The site on this target, a major tropism determinant N-terminal domain-containing protein from Pseudoalteromonas, poses a mixed chemical problem. Its strands and loops set nonpolar side chains among charged and polar ones, so a binder has to cover the former without stranding the latter. The binder here is a nanobody. All structures and all shifts in binding come from computation, not experiment.

Target sequence: MGRKIQFRRGPEAERLQTVLANGEPGWSPETEQLFIGDGQTLGGQPLSMGRYKVISTDTQAAIGGKYMFNAGCKLHLPDNVPEGSQIQFNVLTSANLNANNKAKIIAPAGKSLRKDGETGTEYHTSLIINRTAIYVNSEWEIL

Starting nanobody, numbered sequentially along the chain: DVQLQASGGGSVQAGGSLRLSCVASQNLTNFLLVGWYRQVPGSQRERVALIFRSLIKYAGSVEGRFTISRDNAKNSIYLQMNNLKPEDSAVYYCRANSGNDYWGQGTQVTVSS

Co-folded model of the target and the binder:
Amino acid sequence: MGRKIQFRRGPEAERLQTVLANGEPGWSPETEQLFIGDGQTLGGQPLSMGRYKVISTDTQAAIGGKYMFNAGCKLHLPDNVPEGSQIQFNVLTSANLNANNKAKIIAPAGKSLRKDGETGTEYHTSLIINRTAIYVNSEWEIL
Amino acid sequence: DVQLQASGGGSVQAGGSLRLSCVASQNLTNFLLVGWYRQVPGSQRERVALIFRSLIKYAGSVEGRFTISRDNAKNSIYLQMNNLKPEDSAVYYCRANSGNDYWGQGTQVTVSS
């Protein structure tokens, strides 16, 4: 019965097992995101993109998360997400990335990701450009 | 089942303009993504312009010259192409997505020097 979440902190694992009622808000302290229920989606739909998290080690991304690479590490995109999910990422100048040391965006196991019509399992970048990965047609696409 | 019908291609001299249209067989209001892609023979299809929710994205080679728009009342997606260059010559495909991808049949754009 987590039918109403009154902006109290609850574990992310419990949110992911709960279908929030249509219009019911939920807060995830672990991802720092606000969600709203549609009556069908486990965990609800994200309403806010979280604050940018600076990452220097391999990290599992959460839906609606925003990430700043401060090292050539991996950001793993989640599987089994709703159509229209998104994740943002960029690179900090202090990361000093280059052709030999890149940030890496990793598709879920057994899935691919697409950029400009090309498909693969990883996207590598050293560029300081804010990009959005979107989940459409059952795959991640980098914009 | 959504069908997309692309039109508006043709031949034009460099510096000219064309407006591509793509009419959907169903209402597009709830589609997450609409876009235009292009392909020349022997190359992969490349993204030209895309609307995802409120985000609009252009390929760098067309930014400032092309404008994507949608008219949900007419179930239509448009690409206004200004200051056309020979390297813009391609078959242009419209795309719409609401969980499944739908593609138009393509319309040829040919830009001569």

The starting design is the current lead, and each candidate is built on the lead and compared with it.

The first candidate changes F to L at position 52, N to F at 97 and D to Q at 101, and comes out far behind in the prediction. In the lead, F52 of CDR2 lies against target G84, Q86 and I134, while D101 of CDR3 hydrogen-bonds to target N137. Leucine may cover that surface less well than a ring, but the candidate cannot be placed reliably, so its contacts are unknown.

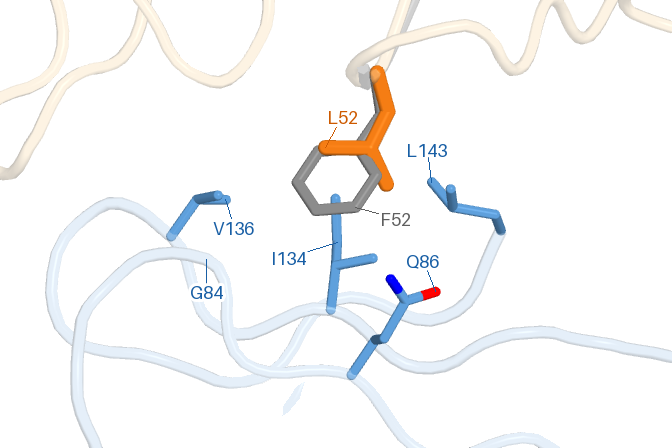
F to L at 52, laid onto the earlier pose, with the old side chain gray, the new one orange and target G84, Q86 and I134 blue. Dashes in these pictures mark polar contacts in a single prediction; a bond that most other predictions lack is treated as absent in the text.

Next come L to Y at position 50, F to I at 52 and R to I at 95. The modelled interaction gets much weaker. The lead's L50 touches target L143, and its R95 forms a salt bridge with target E141. Isoleucine can replace neither that charge nor the ring at 52, though the separate costs are unclear.

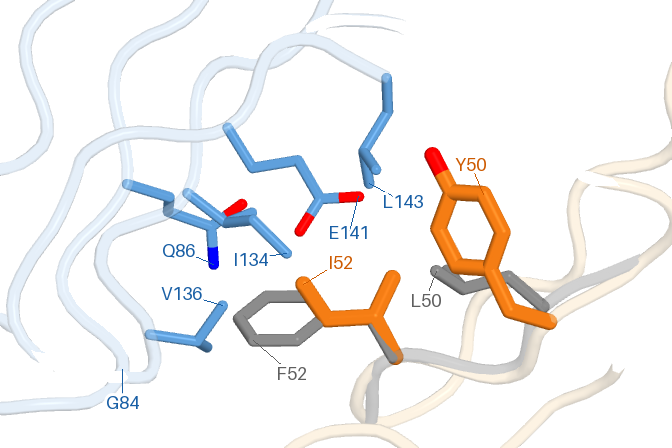
F to I at 52 and L to Y at 50, near target I134 and L143.

With F to Y at position 52, G to P at 99 and D to P at 101, the candidate falls far behind in the prediction. No dependable pose emerges. Two prolines could distort CDR3, and one removes the side chain that hydrogen-bonds to target N137, so this says little about tyrosine at 52.

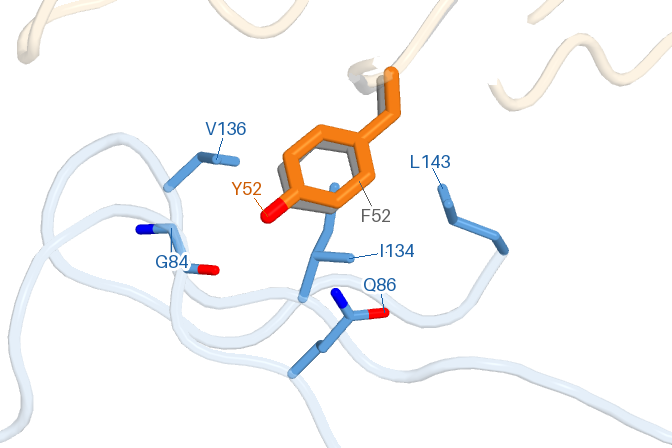
F to Y at 52, beside target G84, Q86 and I134.

Substituting R to L at position 53 and K to M at 57 greatly weakens the modelled interaction. Methionine removes a positive charge close to target R131, which should ease repulsion. Leucine, however, gives up the hydrogen bond from R53 to the backbone of target G84, and that loss may outweigh any relief.

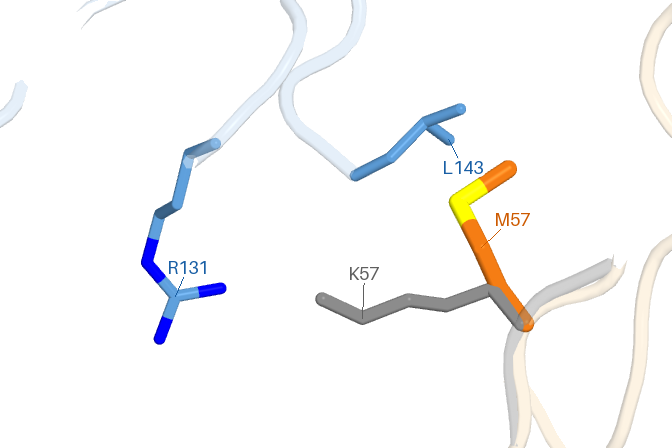
K to M at 57, with target R131 and L143.

The next candidate carries L to R at position 55, R to S at 95 and N to S at 100, and trails widely in the prediction. The lead's L55 and N100 only graze the target. Losing the salt bridge from R95 to target E141 is a plausible cause, though the new arginine could also interfere.

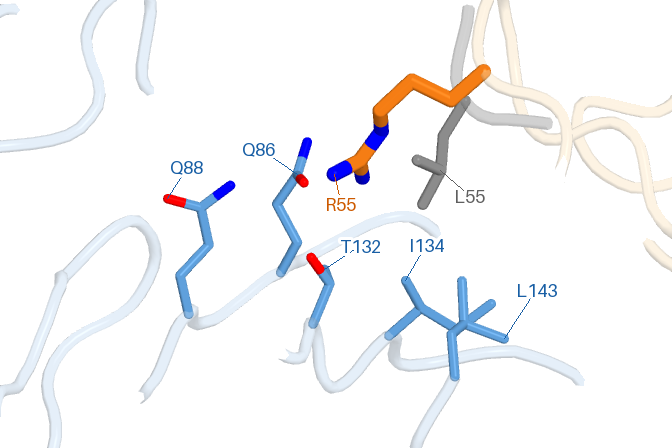
L to R at 55, near target Q86, T132 and L143.

For R to K at position 95, N to L at 97 and G to Y at 99, the modelled interaction is much weaker. Lysine keeps the charge facing target E141 but has less reach. The lead's N97 and G99 just brush target E83 and N137, and the model is too uncertain to show whether their replacements fit.

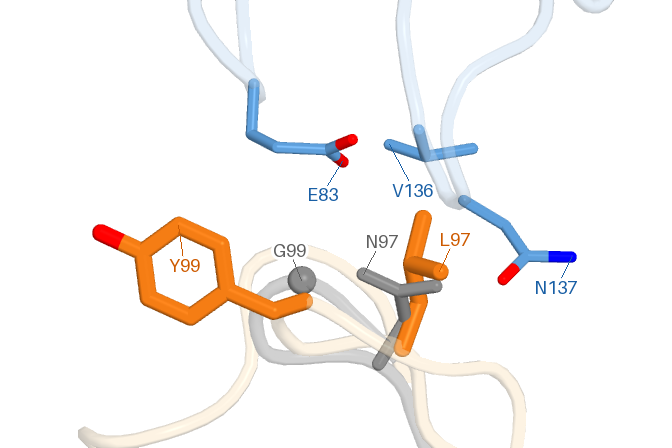
G to Y at 99 and N to L at 97, by target E83, V136 and N137.

G to Y at position 99, N to S at 100 and D to H at 101 leave the candidate far behind in the prediction. Of the original three, only D101 makes substantial contact, with target N137. Disturbing that contact may matter, as may losing a glycine that lets the loop turn.

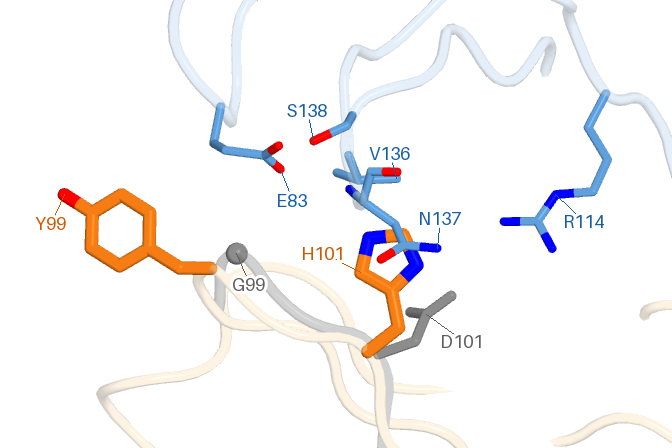
G to Y at 99 and D to H at 101, around target E83 and N137.

Another candidate combines L to F at position 32, F to Y at 52 and R to Y at 53. Its modelled interaction weakens sharply. All three original residues touch target G84, and L32 also meets target E83. Three rings may crowd that spot, though no trustworthy pose is available to confirm it.

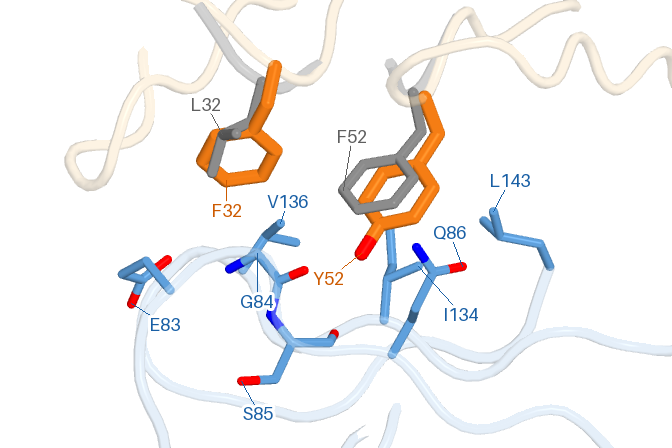
F to Y at 52 and L to F at 32, with target E83, G84 and Q86.

Pairing R to K at position 95 with G to D at 99 puts the candidate a long way behind in the prediction. Lysine may reproduce arginine's salt bridge to target E141 poorly, and aspartate brings a negative charge near target E83. Either could be responsible.

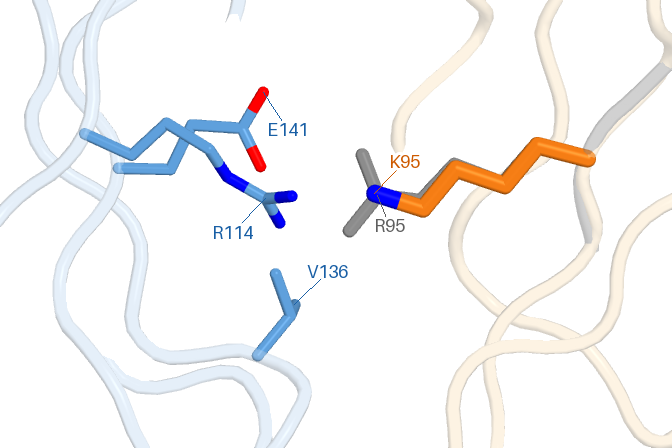
R to K at 95, near target R114, V136 and E141.

With K to H at position 57, N to F at 97 and D to Q at 101, the candidate comes out ahead in the prediction. H57, probably neutral, keeps contact with target L143 without lysine's like charge beside target R131. F97 rests against target E83, V136 and N137, which asparagine hardly reached. Q101 still touches target N137 but loses the hydrogen bond. The pose also shifts, bringing binder T29 against target Q40 and letting binder R53 hydrogen-bond to the backbone of target L42.

This becomes the current lead, with all three substitutions carried forward. The first candidate shares F97 and Q101, so the contrast points to keeping F52, gaining H57, or both.

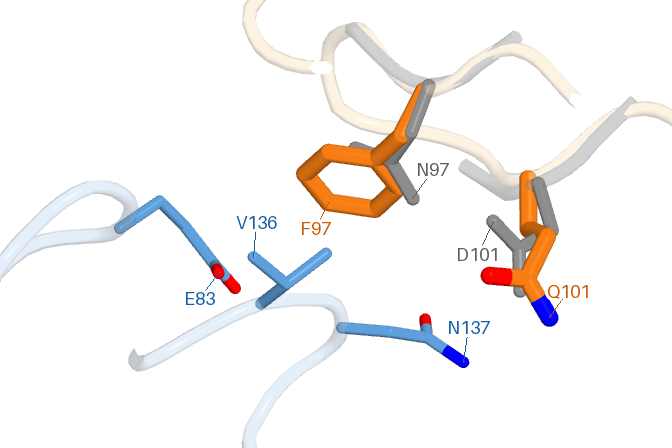
N to F at 97 and D to Q at 101, with target E83, V136 and N137.

On this lead, F to L at position 52, R to K at 53 and L to M at 55 make the modelled interaction much weaker. F52 now also reaches target V136, R53 hydrogen-bonds to the backbones of target L42 and G84, and L55 touches target T132. Each replacement is chemically conservative, which suggests that shape matters here as well as charge and hydrophobicity.

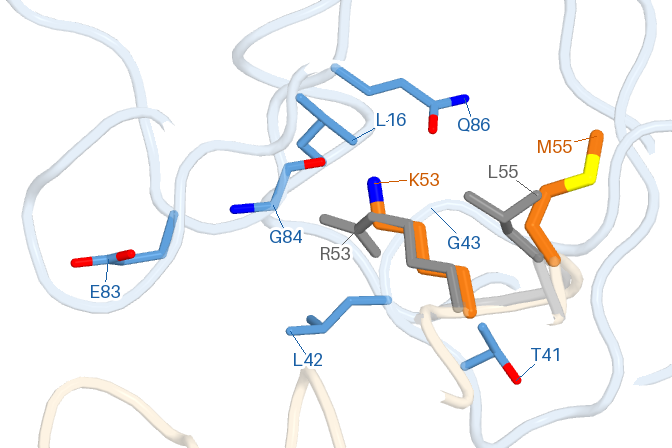
L to M at 55 and R to K at 53, near target L42, G84 and Q86.

Next are L to Q at position 55 and H to F at 57, and the modelled interaction gets stronger. Q55 trades leucine's contact with target T132 for a hydrogen bond to target Q86, while F57 covers both T132 and L143 on the target. The two look complementary, though neither is tested alone. Elsewhere, binder Y37 gains a hydrogen bond to target E141, and binder Q44 one to the backbone of target E118. The salt bridge from binder R47 to target E141 goes, as do the contacts of binder T29 with target Q40 and binder F52 with target V136. Both substitutions join the current lead.

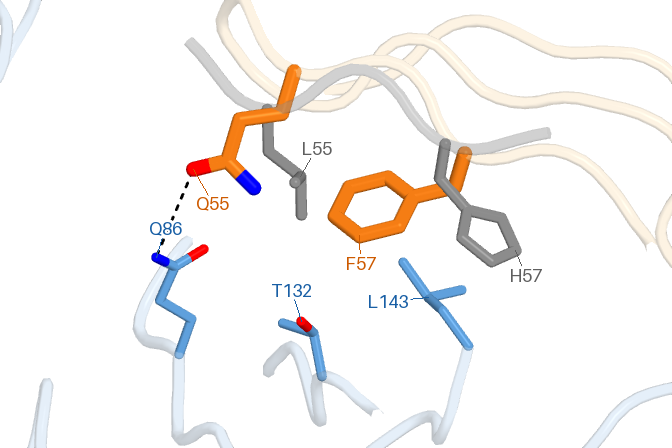
L to Q at 55 and H to F at 57, with target Q86, T132 and L143.

A candidate with L to R at position 33 and F to W at 57 lands far behind in the prediction. Arginine puts a charge where leucine meets nonpolar target V136, and tryptophan may be too bulky over target T132 and L143. Without a settled pose, both explanations are inferences.

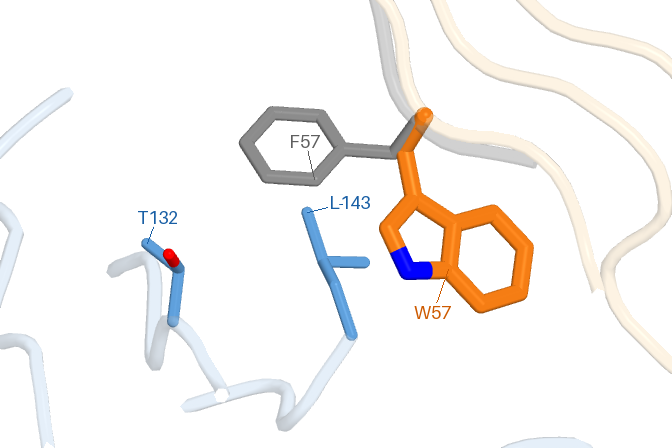
F to W at 57, beside target T132 and L143.

After V to I at position 34, F to R at 57 and F to N at 97, the modelled interaction is far weaker. The lead's V34 has no lasting target contact. The likelier costs are the two lost rings and the return of a positive charge near target R131.

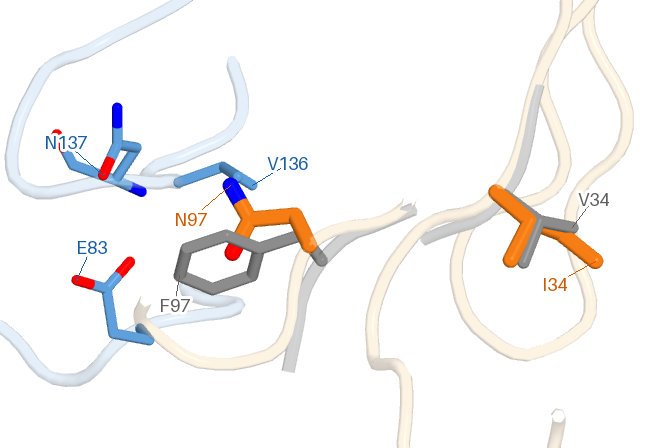
F to N at 97 and V to I at 34, with target E83, V136 and N137.

L to P at position 33 and F to H at 97 set the candidate far back in the prediction. Both original residues contact target V136. Proline may distort the binder's backbone, and histidine offers that valine a smaller, more polar ring.

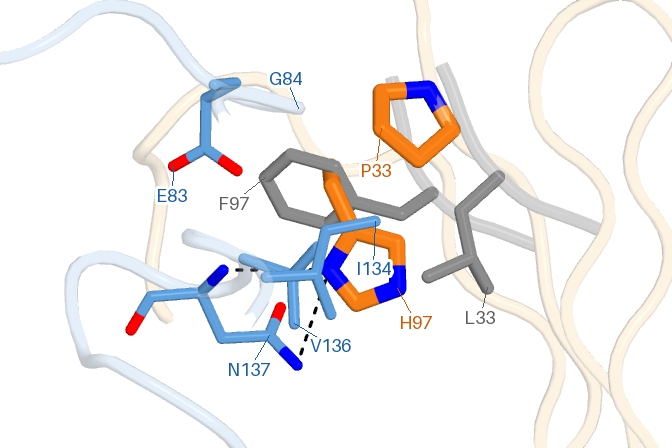
F to H at 97 and L to P at 33, around target E83, V136 and N137.

Changing F to I at position 57 and R to K at 95 weakens the modelled interaction greatly. Branched isoleucine may not span target T132 and L143 as the ring does, and lysine again alters the partner of target E141. Every candidate with K95 fares poorly, but always alongside other substitutions.

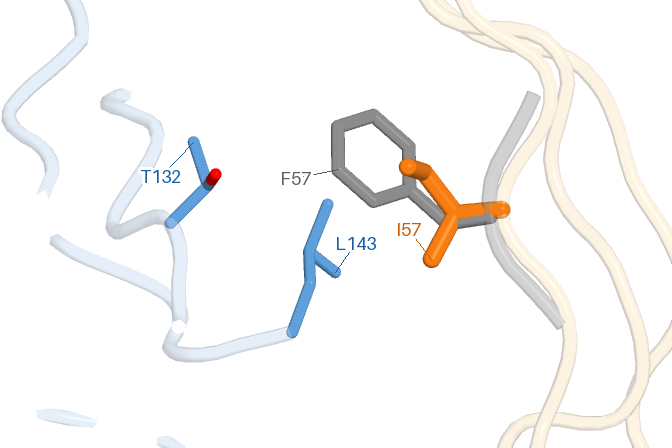
F to I at 57, with target T132 and L143.

The best design overall carries L to Q at position 55, K to F at 57, N to F at 97 and D to Q at 101. It comes out far ahead of the start in the prediction, with moderate confidence in its modelled interface.

Final sequence: DVQLQASGGGSVQAGGSLRLSCVASQNLTNFLLVGWYRQVPGSQRERVALIFRSQIFYAGSVEGRFTISRDNAKNSIYLQMNNLKPEDSAVYYCRAFSGNQYWGQGTQVTVSS

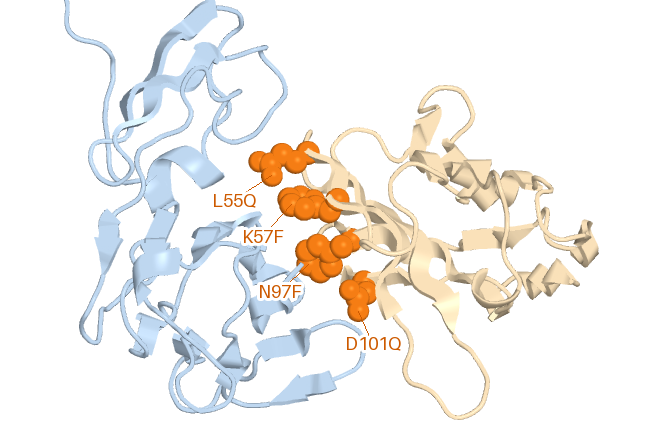
The whole final complex, with the target pale blue, the binder pale orange and side chains that differ from the start as orange spheres.

For this target, the predictions favor phenylalanine at three binder positions: 52 over target G84, Q86 and I134, 57 over target T132 and L143, and 97 over target E83, V136 and N137. Leucines at 32, 33 and 50 complete the nonpolar cover. Around it they favor matched polar partners: arginine at 95 and tyrosine at 37 for target E141, arginine at 53 for the backbone of target G84, and glutamines at 55 and 101 for target Q86 and N137. Binder framework residues 44 to 47 add contacts with the target loop around D116 and G117.

The predictions argue against a positive charge at 57, charge or proline at 33, and replacing F52, R53, R95 or G99. These cautions rest on grouped substitutions, so none is established for a single residue.